The target is a bacterial DUF4325 domain-containing protein. Its binding site, approached here by an antibody Fv, is a mostly helical surface with a few loop residues, mixing hydrophobic, polar and charged side chains.

Target sequence: MRIELKKFGNNLSSRPAGKEAYLSARAYILPKDKNEKVEIDFTGVDVLTPSWADEFLTPIKKEFGDNLVLLPSNNVTIKSTLEFLEEIK

Starting Fv: VH: EVQLVQSGAEVKKPGASVKVSCKASGYTFTDYIMHWVRQAPGQGLEWIGYINPSNGKTTYRRKFQGRVTMTADTSTSTVYMELSSLRSEDTAVYYCARDVELFLPIGFAYWGQGTLVTVSS VL: DVQVTQSPSSLSASVGDRVTITCRSSQSPLDFNRLLFPSWYLHKPGKAPQLLIYEASTRASGVPDRFSGSGSGTDFTLTISSLQPEDFATYYCQQYYVAILTFGQGTKVEIK

Predicted starting complex, target first:
């Protein structure tokens, strides 16, 4: 399963927006089988803030563990946000 | 209501250590990073480092590495900052500060009242 | 470590003035992709700092709408649209870089 984050917008900011996106993904996108691979595609996303990413990615990581795969991105804010979230864990 | 209550003012001699406490209430203590910030007289704000109370992980500004130790006691919801080998330039008001958001150092919305540490030679 | 420089270092203004403070983060050619969005603080002597803006443009709870943040990359701006008597203070930006948070040197806003 590959999730294109651009479907939630190109400026992914604020915690409420990230939670709304996560609840939508949980209801309509995420597989019920937690052993299924979930790939996150950042293509087309201009801004990803830590607060949005923490509401969306953190619960998916809890549910899917190592089956969550974050696809590489050349975007500065995305790389910085993802590294920041790993540093605080 | 979120509250951060710090220990009282300290007077120390050069070469000594100081340990400042910050007792948190009004929120889930282990869900938020705690920062320490200081301001020396006539100077700006200086970030010292942070601790994640859920796992004890710390990150310190390089100039304090080796002199600062931050710890958290989850049973009392208290964070400690110990600064060793004190010098006169360590005279400052020391603040604990909690972030506005879960797990993120993106904005320090809640601050302790400050603790004056005076290092006199 | 990244350097964070505010401009101006001080300014004199009157009640009702529009005030603009800039925050610039230094870049390493090898590491510039590690910058994040800054936060802004108001600080008065004898009080703890007060968060105004975080993630570059998000206003903190209870902060009046005359305060706004903007900018991108390494250049960010705090704007006070109409200065009030309680706004005479020192303002700090703060930037994240590779697990380290750095305050700017501060901007003192004084009554003219």
């Amino acid at each position: 399963m590959r999730i294109e984050l651009k479907k939630f917008g190109n400026n992914l900011s604020s915690r409420p927006a990230g939670k709304e996106a996560y609840l939508s993904a949980r209801a309509y996108i995420l597989p019920k089988d937690k052993n299924e691979k979930v790939e996150i595609d950042f293509t087309g996303v201009d801004v990803l803030t830590p607060s949005w990413a923490d509401e969306f990615l953190t619960p998916i990581k809890k549910e899917f563990g190592d089956n969550l795969v974050l696809l590489p991105s050349n975007n500065v804010t995305i790389k910085s946000t993802l590294e920041f979230l790993e540093e605080i864990k | 209501e979120v509250q951060l209550v710090q220990s009282g003012a300290e007077v120390k001699k050069p070469g000594a250590s100081v340990k400042v406490s910050c007792k948190a209430s009004g929120y889930t203590f282990t869900d938020y990073i705690m920062h320490w910030v200081r301001q020396a007289p006539g100077q700006g704000l200086e970030w010292i480092g942070y601790i994640n109370p859920s796992n004890g992980k710390t990150t310190y500004r390089r100039k304090f590495q080796g002199r600062v130790t931050m710890t958290a006691d989850t049973s009392t919801s208290t964070v400690y900052m110990e600064l060793s080998s004190l010098r006169s330039e360590d005279t400052a008001v020391y603040y604990c500060a909690r972030d506005v958001e879960l797990f993120l150092p993106i904005g320090f919305a809640y601050w302790g009242q400050g603790t004056l540490v005076t290092v006199s030679s | 470590d990244v350097q964070v420089t505010q401009s101006p270092s001080s300014l004199s203004a009157s009640v009702g003035d529009r005030v603009t403070i800039t925050c610039r983060s230094s870049q390493s050619p090898l590491d510039f992709n590690r910058l994040l969005f800054p936060s802004w603080y108001l600080h008065k002597p004898g009080k703890a700092p007060q968060l105004l803006i975080y993630e570059a443009s998000t206003r903190a709870s209870g902060v009046p709408d005359r305060f706004s943040g903007s900018g991108s990359g390494t250049d960010f701006t705090l704007t006070i649209s109409s200065l009030q008597p309680e706004d005479f203070a020192t303002y700090y930006c703060q930037q994240y870089y590779v697990a380290i948070l750095t305050f700017g040197q501060g901007t003192k806003v004084e009554i003219k």

All structures and outcomes here came from computation, not from an assay. Numbering is sequential along each chain; antibody residues are marked VH or VL, and unmarked residues belong to the target. Each mutant was built on, and compared with, the best design so far.

## Mutant 1

VH Leu104→Asn in CDR-H3 was paired with VL Asn33→Ile in CDR-L1. The starting design had no reliable pose, so its contacts were unknown. The mutant was a poorer predicted binder and was equally hard to place, leaving the cause unclear.

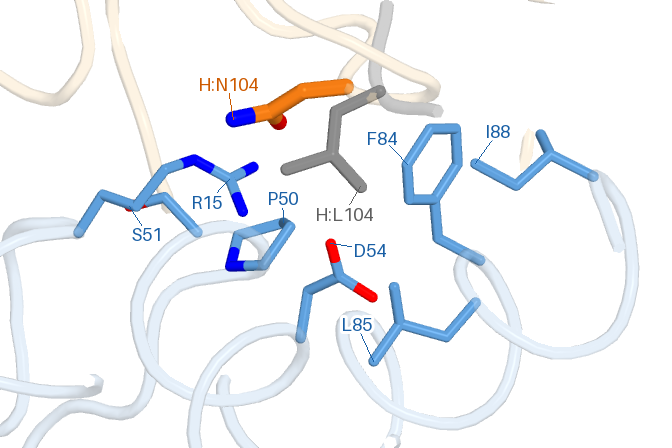
VH Leu104→Asn, with the old side chain in gray, the new one in orange, and target residues including Pro50, Asp54 and Phe84 in blue. These views use one predicted model apiece and draw its polar contacts as dashes; a bond that most other predictions lack is treated as absent in the text.

## Mutant 2

VH Tyr50→Gln removed an aromatic ring from CDR-H2, and VL Glu55→Asn removed a charge from CDR-L2. Together they were expected to hurt. No dependable pose emerged to show why.

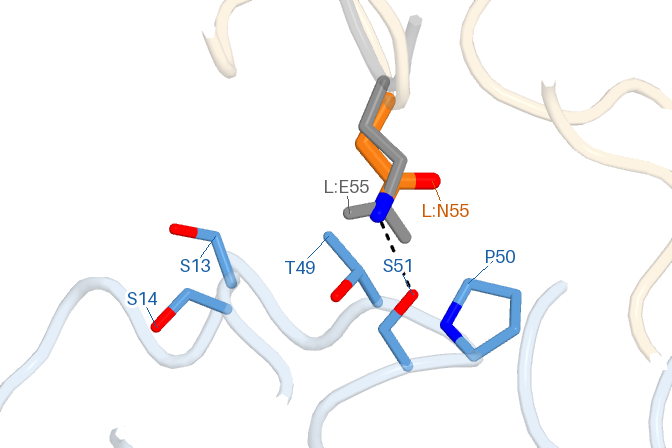
VL Glu55→Asn, with target Thr49, Pro50 and Ser51.

## Mutant 3

VH Leu102→Asp and VL Ala99→Asn put polar groups into CDR-H3 and CDR-L3. The result was a poorer predicted binder, again with no trustworthy contacts to interpret.

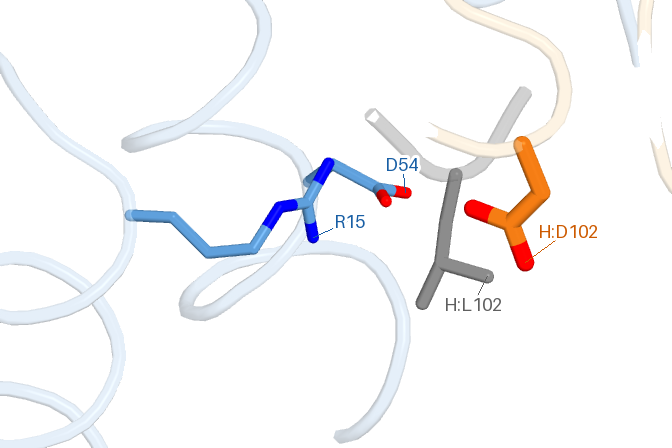
VH Leu102→Asp, with target Arg15 and Asp54.

## Mutant 4

VH Ile33→Leu reshaped a CDR-H1 side chain, while VH Ile106→Asn made CDR-H3 more polar. This pair was expected to hurt. Losing hydrophobic surface may have mattered, but the pose was too uncertain to tell.

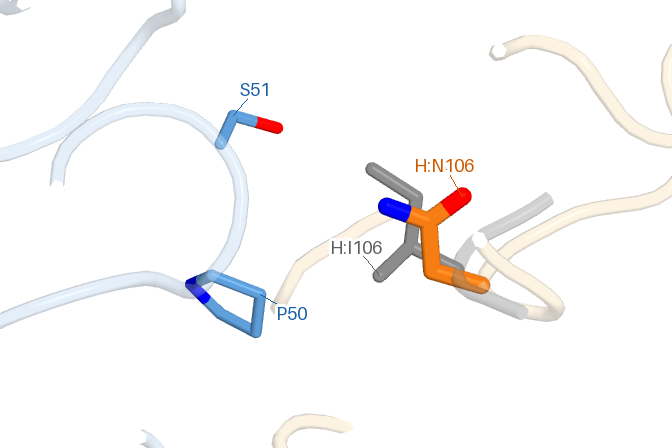
VH Ile106→Asn, with target Pro50 and Ser51.

## Mutant 5

CDR-L1 received VL Arg34→Lys, VL Leu35→Tyr and VL Phe37→His. The mutant was a poorer predicted binder with an unsettled pose, and the start remained the best design so far.

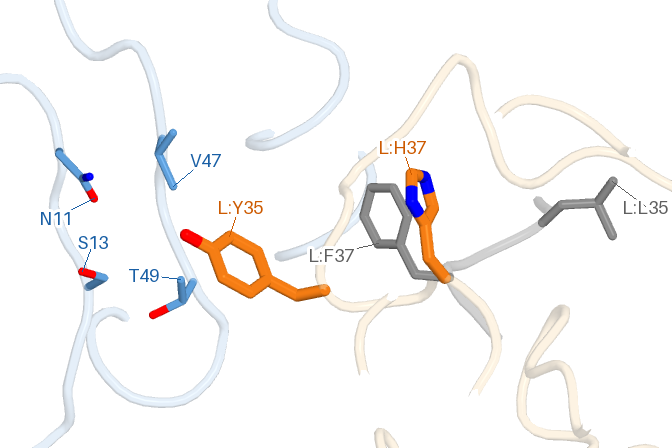
VL Phe37→His and VL Leu35→Tyr, with target Val47 and Thr49 and the old binder laid onto the new pose.

## Mutant 6

VH Leu102→Pro and VH Phe103→Gly replaced neighboring bulky residues in CDR-H3, alongside VL Ala99→Lys. This was a far better predicted binder and became the best design so far.

The Fv now took a defined pose. VH Pro102 rested against Arg15, VH Gly103 grazed Ile88, and VL Lys99 lay against the oppositely charged Glu87. Proline restricts a backbone while glycine permits unusual turns, so the pair may have reshaped the loop to fit, though no single mutation could be credited.

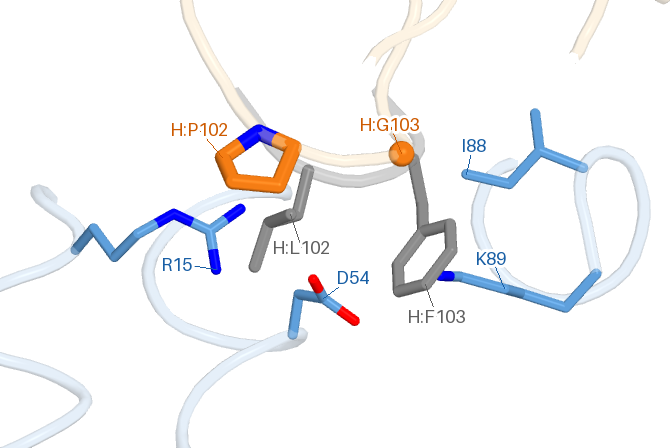
VH Leu102→Pro and VH Phe103→Gly, with target Arg15, Asp54 and Ile88.

## Mutant 7

VH Leu104→Trp enlarged a residue touching Pro50, Asp54 and Ile88, and VH Pro105→Val replaced one seated on Phe84 and Ile88. These mutations were expected to hurt badly. The defined pose vanished, perhaps because tryptophan was too bulky or the loop needed proline's rigidity.

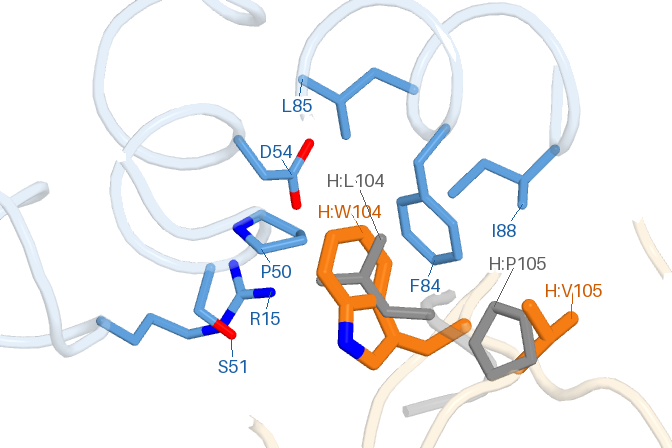
VH Leu104→Trp and VH Pro105→Val, with target Pro50, Phe84 and Ile88.

## Mutant 8

VL Phe32→Leu changed a residue that skimmed Val76 and Ser80. VL Asn33→Ser shortened one that leaned on Lys79 and made a backbone hydrogen bond to Ser80. The pair was expected to help and was carried forward.

The new residues kept those contacts except the hydrogen bond. Nearby, VL Arg34 gained packing against Glu83, and VL Leu36 against Pro50, suggesting that smaller side chains let CDR-L1 settle more snugly.

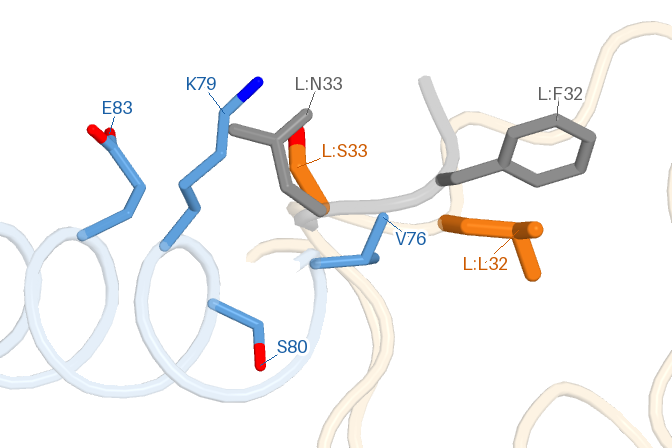
VL Asn33→Ser and VL Phe32→Leu, with target Val76, Lys79 and Ser80.

## Mutant 9

VH Tyr50→Trp enlarged a residue that brushed Ile88, and VL Leu36→Ile reshaped one touching Pro50, Ser80 and Phe84. VL Tyr96→Arg replaced a side chain that met Phe84 and hydrogen-bonded to Glu87. The combination was a poorer predicted binder.

Tryptophan engaged Ile88 more fully and isoleucine kept the same partners, while arginine retained Phe84 but lost the hydrogen bond. A charge beside hydrophobic Phe84 may have been unfavorable.

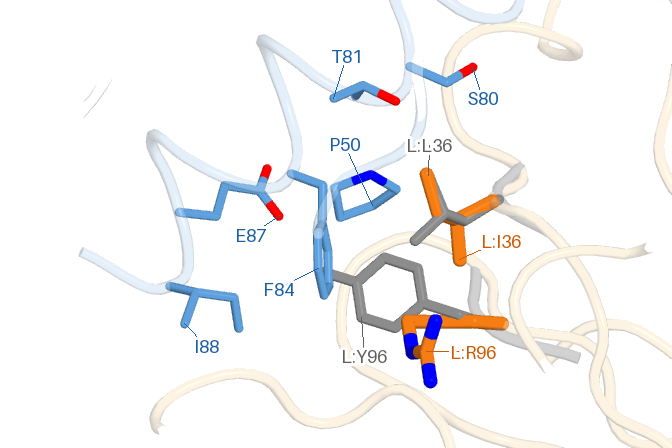
VL Leu36→Ile and VL Tyr96→Arg, with target Pro50, Phe84 and Glu87.

## Mutant 10

VL Ser33→Asn restored the original residue beside Lys79, and VL Val98→Tyr enlarged one that just reached Glu87. They were expected to hurt.

Asparagine kept the Lys79 contact and tyrosine pressed against Glu87, but VL Arg34 lost its packing with Glu83 and its salt bridge to Glu87. The larger side chains may have crowded this acidic edge.

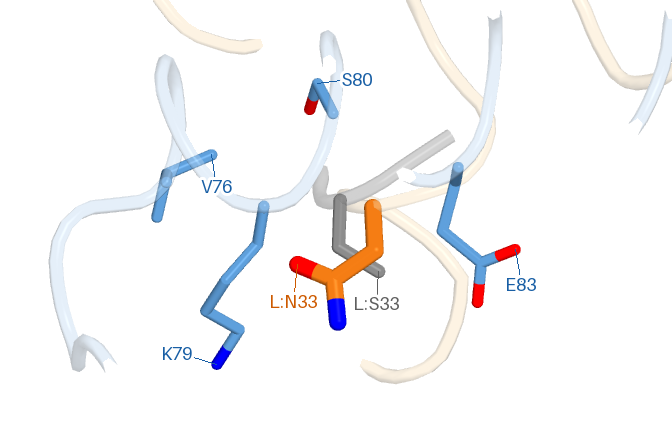
VL Ser33→Asn, with target Lys79, Ser80 and Glu83.

## Mutant 11

VH Pro105→Leu altered a contact with Phe84 and Ile88, VL Arg34→Gly removed a side chain salt-bridged to Glu83 and Glu87, and VL Lys99→Ser shortened one lying against Glu87. The result was a far poorer predicted binder.

Leucine kept proline's partners, glycine made a backbone hydrogen bond to Ser80, and serine hydrogen-bonded to Glu87. VH Ile106 shifted from Phe84 to Pro50, while VL Leu36 and VL Glu55 lost their packing against Pro50. This rearrangement, or removing two positive charges near the glutamates, could explain the drop.

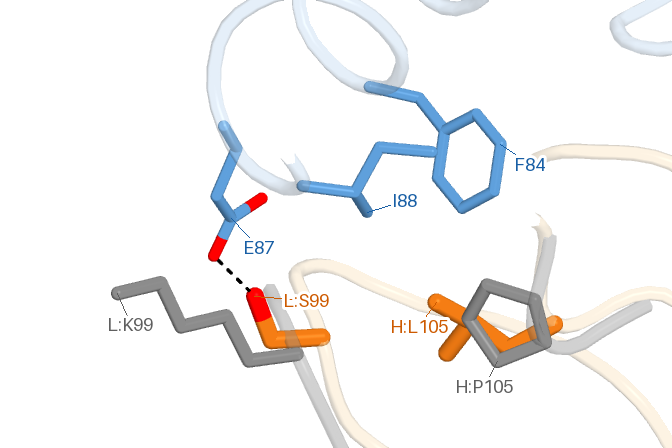
VH Pro105→Leu and VL Lys99→Ser, with target Phe84, Glu87 and Ile88.

## Mutant 12

VL Arg34→Tyr replaced the partner of Glu83 and Glu87, VL Leu35→Val trimmed a residue grazing Ser80, and VL Tyr96→Arg changed one touching Phe84 and Glu87. The set was expected to hurt greatly.

Tyrosine only skimmed Ser80 and Glu83, valine had no lasting contact, and arginine kept just Phe84. VL Leu36 also came away from Pro50 and Phe84. Lost polar bonds and hydrophobic packing probably outweighed new contacts elsewhere with Val76 and Glu87.

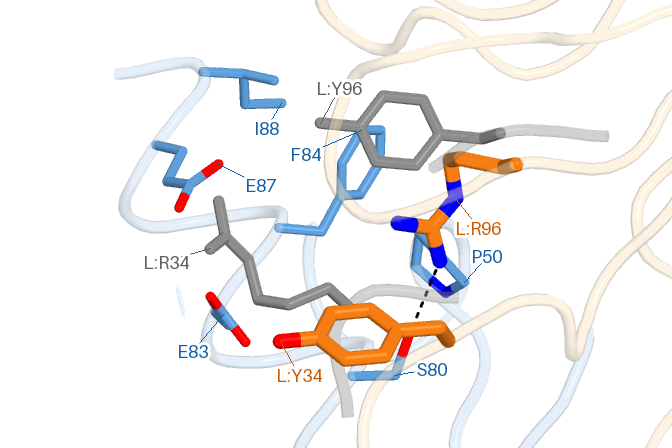
VL Arg34→Tyr and VL Tyr96→Arg, with target Glu83, Phe84 and Glu87.

## Mutant 13

VL Arg34→Trp and VL Tyr96→Thr revisited the residues facing Glu83, Phe84 and Glu87, while VL Phe37→Pro replaced a ring resting on Thr49, Pro50 and Thr77. This was a much poorer predicted binder. It could not be placed reliably, so lost aromatic packing or a distorted CDR-L1 remained only possibilities.

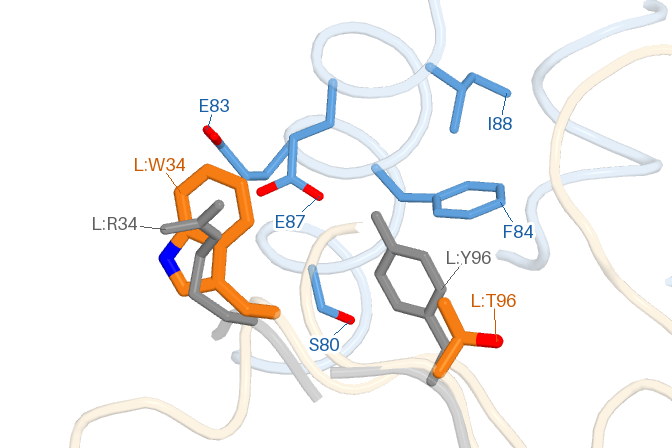
VL Arg34→Trp and VL Tyr96→Thr, laid onto the earlier design's pose, with target Glu83, Phe84 and Glu87.

## Mutant 14

VH Phe108→Met changed a residue with no consistent target contact, and VL Val98→Gly removed a side chain that brushed Glu87. A better predicted binder resulted, becoming the best design so far.

Neither new residue steadily touched the target. VH Leu104 gained contact with Phe84 and VL Ser33 hydrogen-bonded to Glu83, although VL Arg34 lost its Glu83 packing and Glu87 salt bridge. The benefit was probably indirect, through small shifts of the loops.

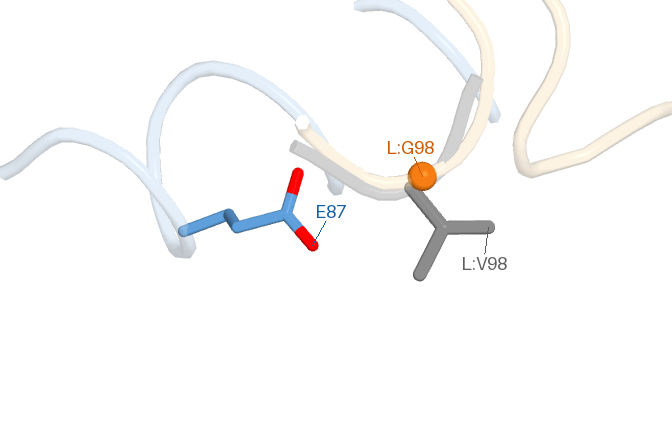
VL Val98→Gly, with target Glu87.

## Mutant 15

VH Glu101→Gln neutralized a residue that salt-bridged Arg15 and touched Ser51. VL Leu36→Val shortened one contacting Pro50, Ser80 and Phe84, and VL Phe37→Ile replaced the ring on Thr49, Pro50 and Thr77. Together they were expected to hurt severely.

Glutamine hydrogen-bonded to Arg15 and Ser51, but the charge pair was gone. Valine reached only Phe84, and isoleucine had no stable contact. These smaller, beta-branched side chains seemed unable to cover the surface around Pro50.

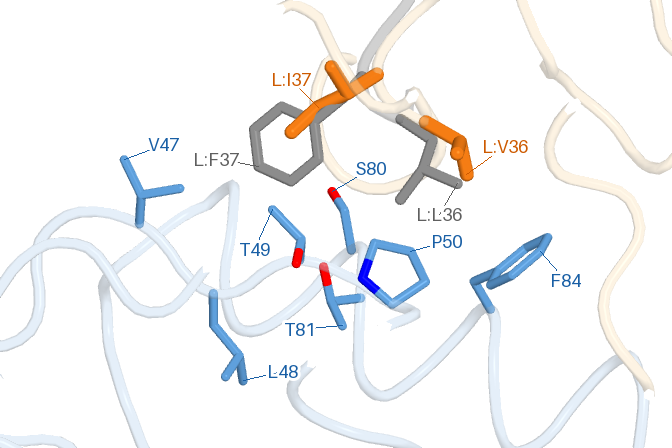
VL Phe37→Ile and VL Leu36→Val, with target Thr49, Pro50 and Phe84.

## Mutant 16

VH Leu104→Ser shrank a residue touching Pro50, Asp54 and Phe84. VL Arg34→Asn changed one now only grazing Glu83 and Glu87, and VL Tyr96→Val replaced the partner of Phe84 and Glu87. The mutant was a far poorer predicted binder and had no credible pose. Removing bulk from two neighbors of Phe84 was a plausible cause.

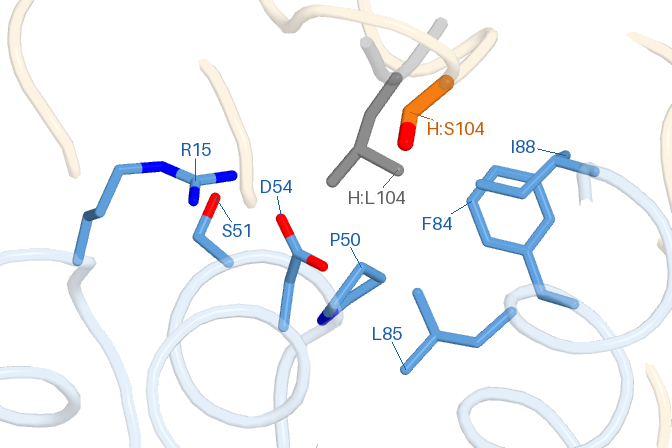
VH Leu104→Ser, with target Pro50, Asp54 and Phe84.

## Mutant 17

VL Arg34→Pro replaced the residue lightly touching Glu83 and Glu87, and VL Tyr96→Ile the one that met Phe84 and hydrogen-bonded to Glu87. The pair was expected to help and was kept.

Proline brushed Ser80, and isoleucine held Phe84 without the hydrogen bond. VL Leu35 traded a backbone hydrogen bond to Ser80 for packing against Pro50 and Phe84, VL Leu36 left Pro50, and VH Leu104 moved from Phe84 to Leu85. A better hydrophobic fit may have repaid the lost polar contacts.

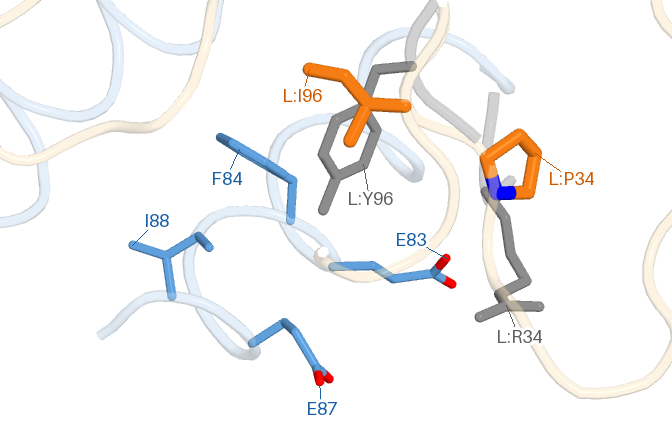
VL Tyr96→Ile and VL Arg34→Pro, with target Glu83, Phe84 and Glu87.

## What the target wants

Mutant 17 was the best design overall, a far better predicted binder than the start, with a confidently modelled interface. It combined the mutations of mutants 6, 8, 14 and 17.

Final Fv: VH: EVQLVQSGAEVKKPGASVKVSCKASGYTFTDYIMHWVRQAPGQGLEWIGYINPSNGKTTYRRKFQGRVTMTADTSTSTVYMELSSLRSEDTAVYYCARDVEPGLPIGMAYWGQGTLVTVSS VL: DVQVTQSPSSLSASVGDRVTITCRSSQSPLDLSPLLFPSWYLHKPGKAPQLLIYEASTRASGVPDRFSGSGSGTDFTLTISSLQPEDFATYYCQQIYGKILTFGQGTKVEIK

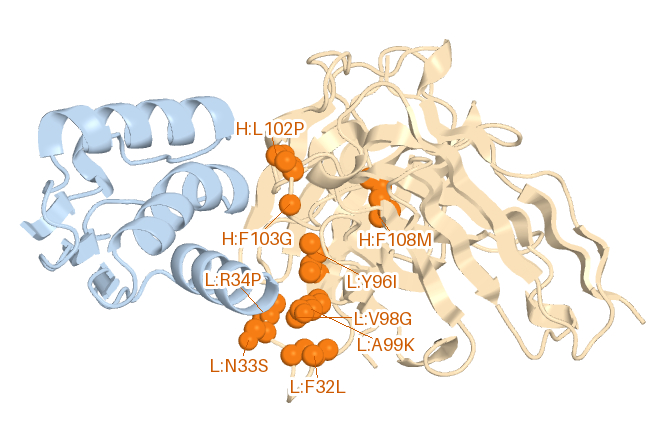
The final complex, with the target in pale blue, the Fv in pale orange and side chains that differ from the start as orange spheres.

The predictions favored hydrophobic cover over Pro50, Phe84 and their neighbors. VH Leu104, VH Pro105 and VH Ile106 supplied it together with VL Leu35 and VL Ile96. VL Leu36 covered Val76, Thr77 and Ser80, and the ring of VL Phe37 spanned Val47 to Pro50.

Around that patch, the favored designs offered complementary polar groups: acidic VH Glu101 for Arg15, VL Glu55 for Ser51, small VL Ser33 for Glu83 and basic VL Lys99 beside Glu87. They also carried VH Pro102, VH Gly103, VL Pro34 and VL Gly98, which probably shaped the loops. The salt bridges of VL Arg34 and the hydrogen bond of VL Tyr96 were dispensable in the modelled interface.

Because mutations came in groups, warnings about single positions remain inferences. The predictions disfavored combinations that made VH Leu104 polar or much larger, replaced VH Pro105 or VL Phe37, neutralized VH Glu101 or VL Glu55, or put arginine at VL position 96 beside Phe84.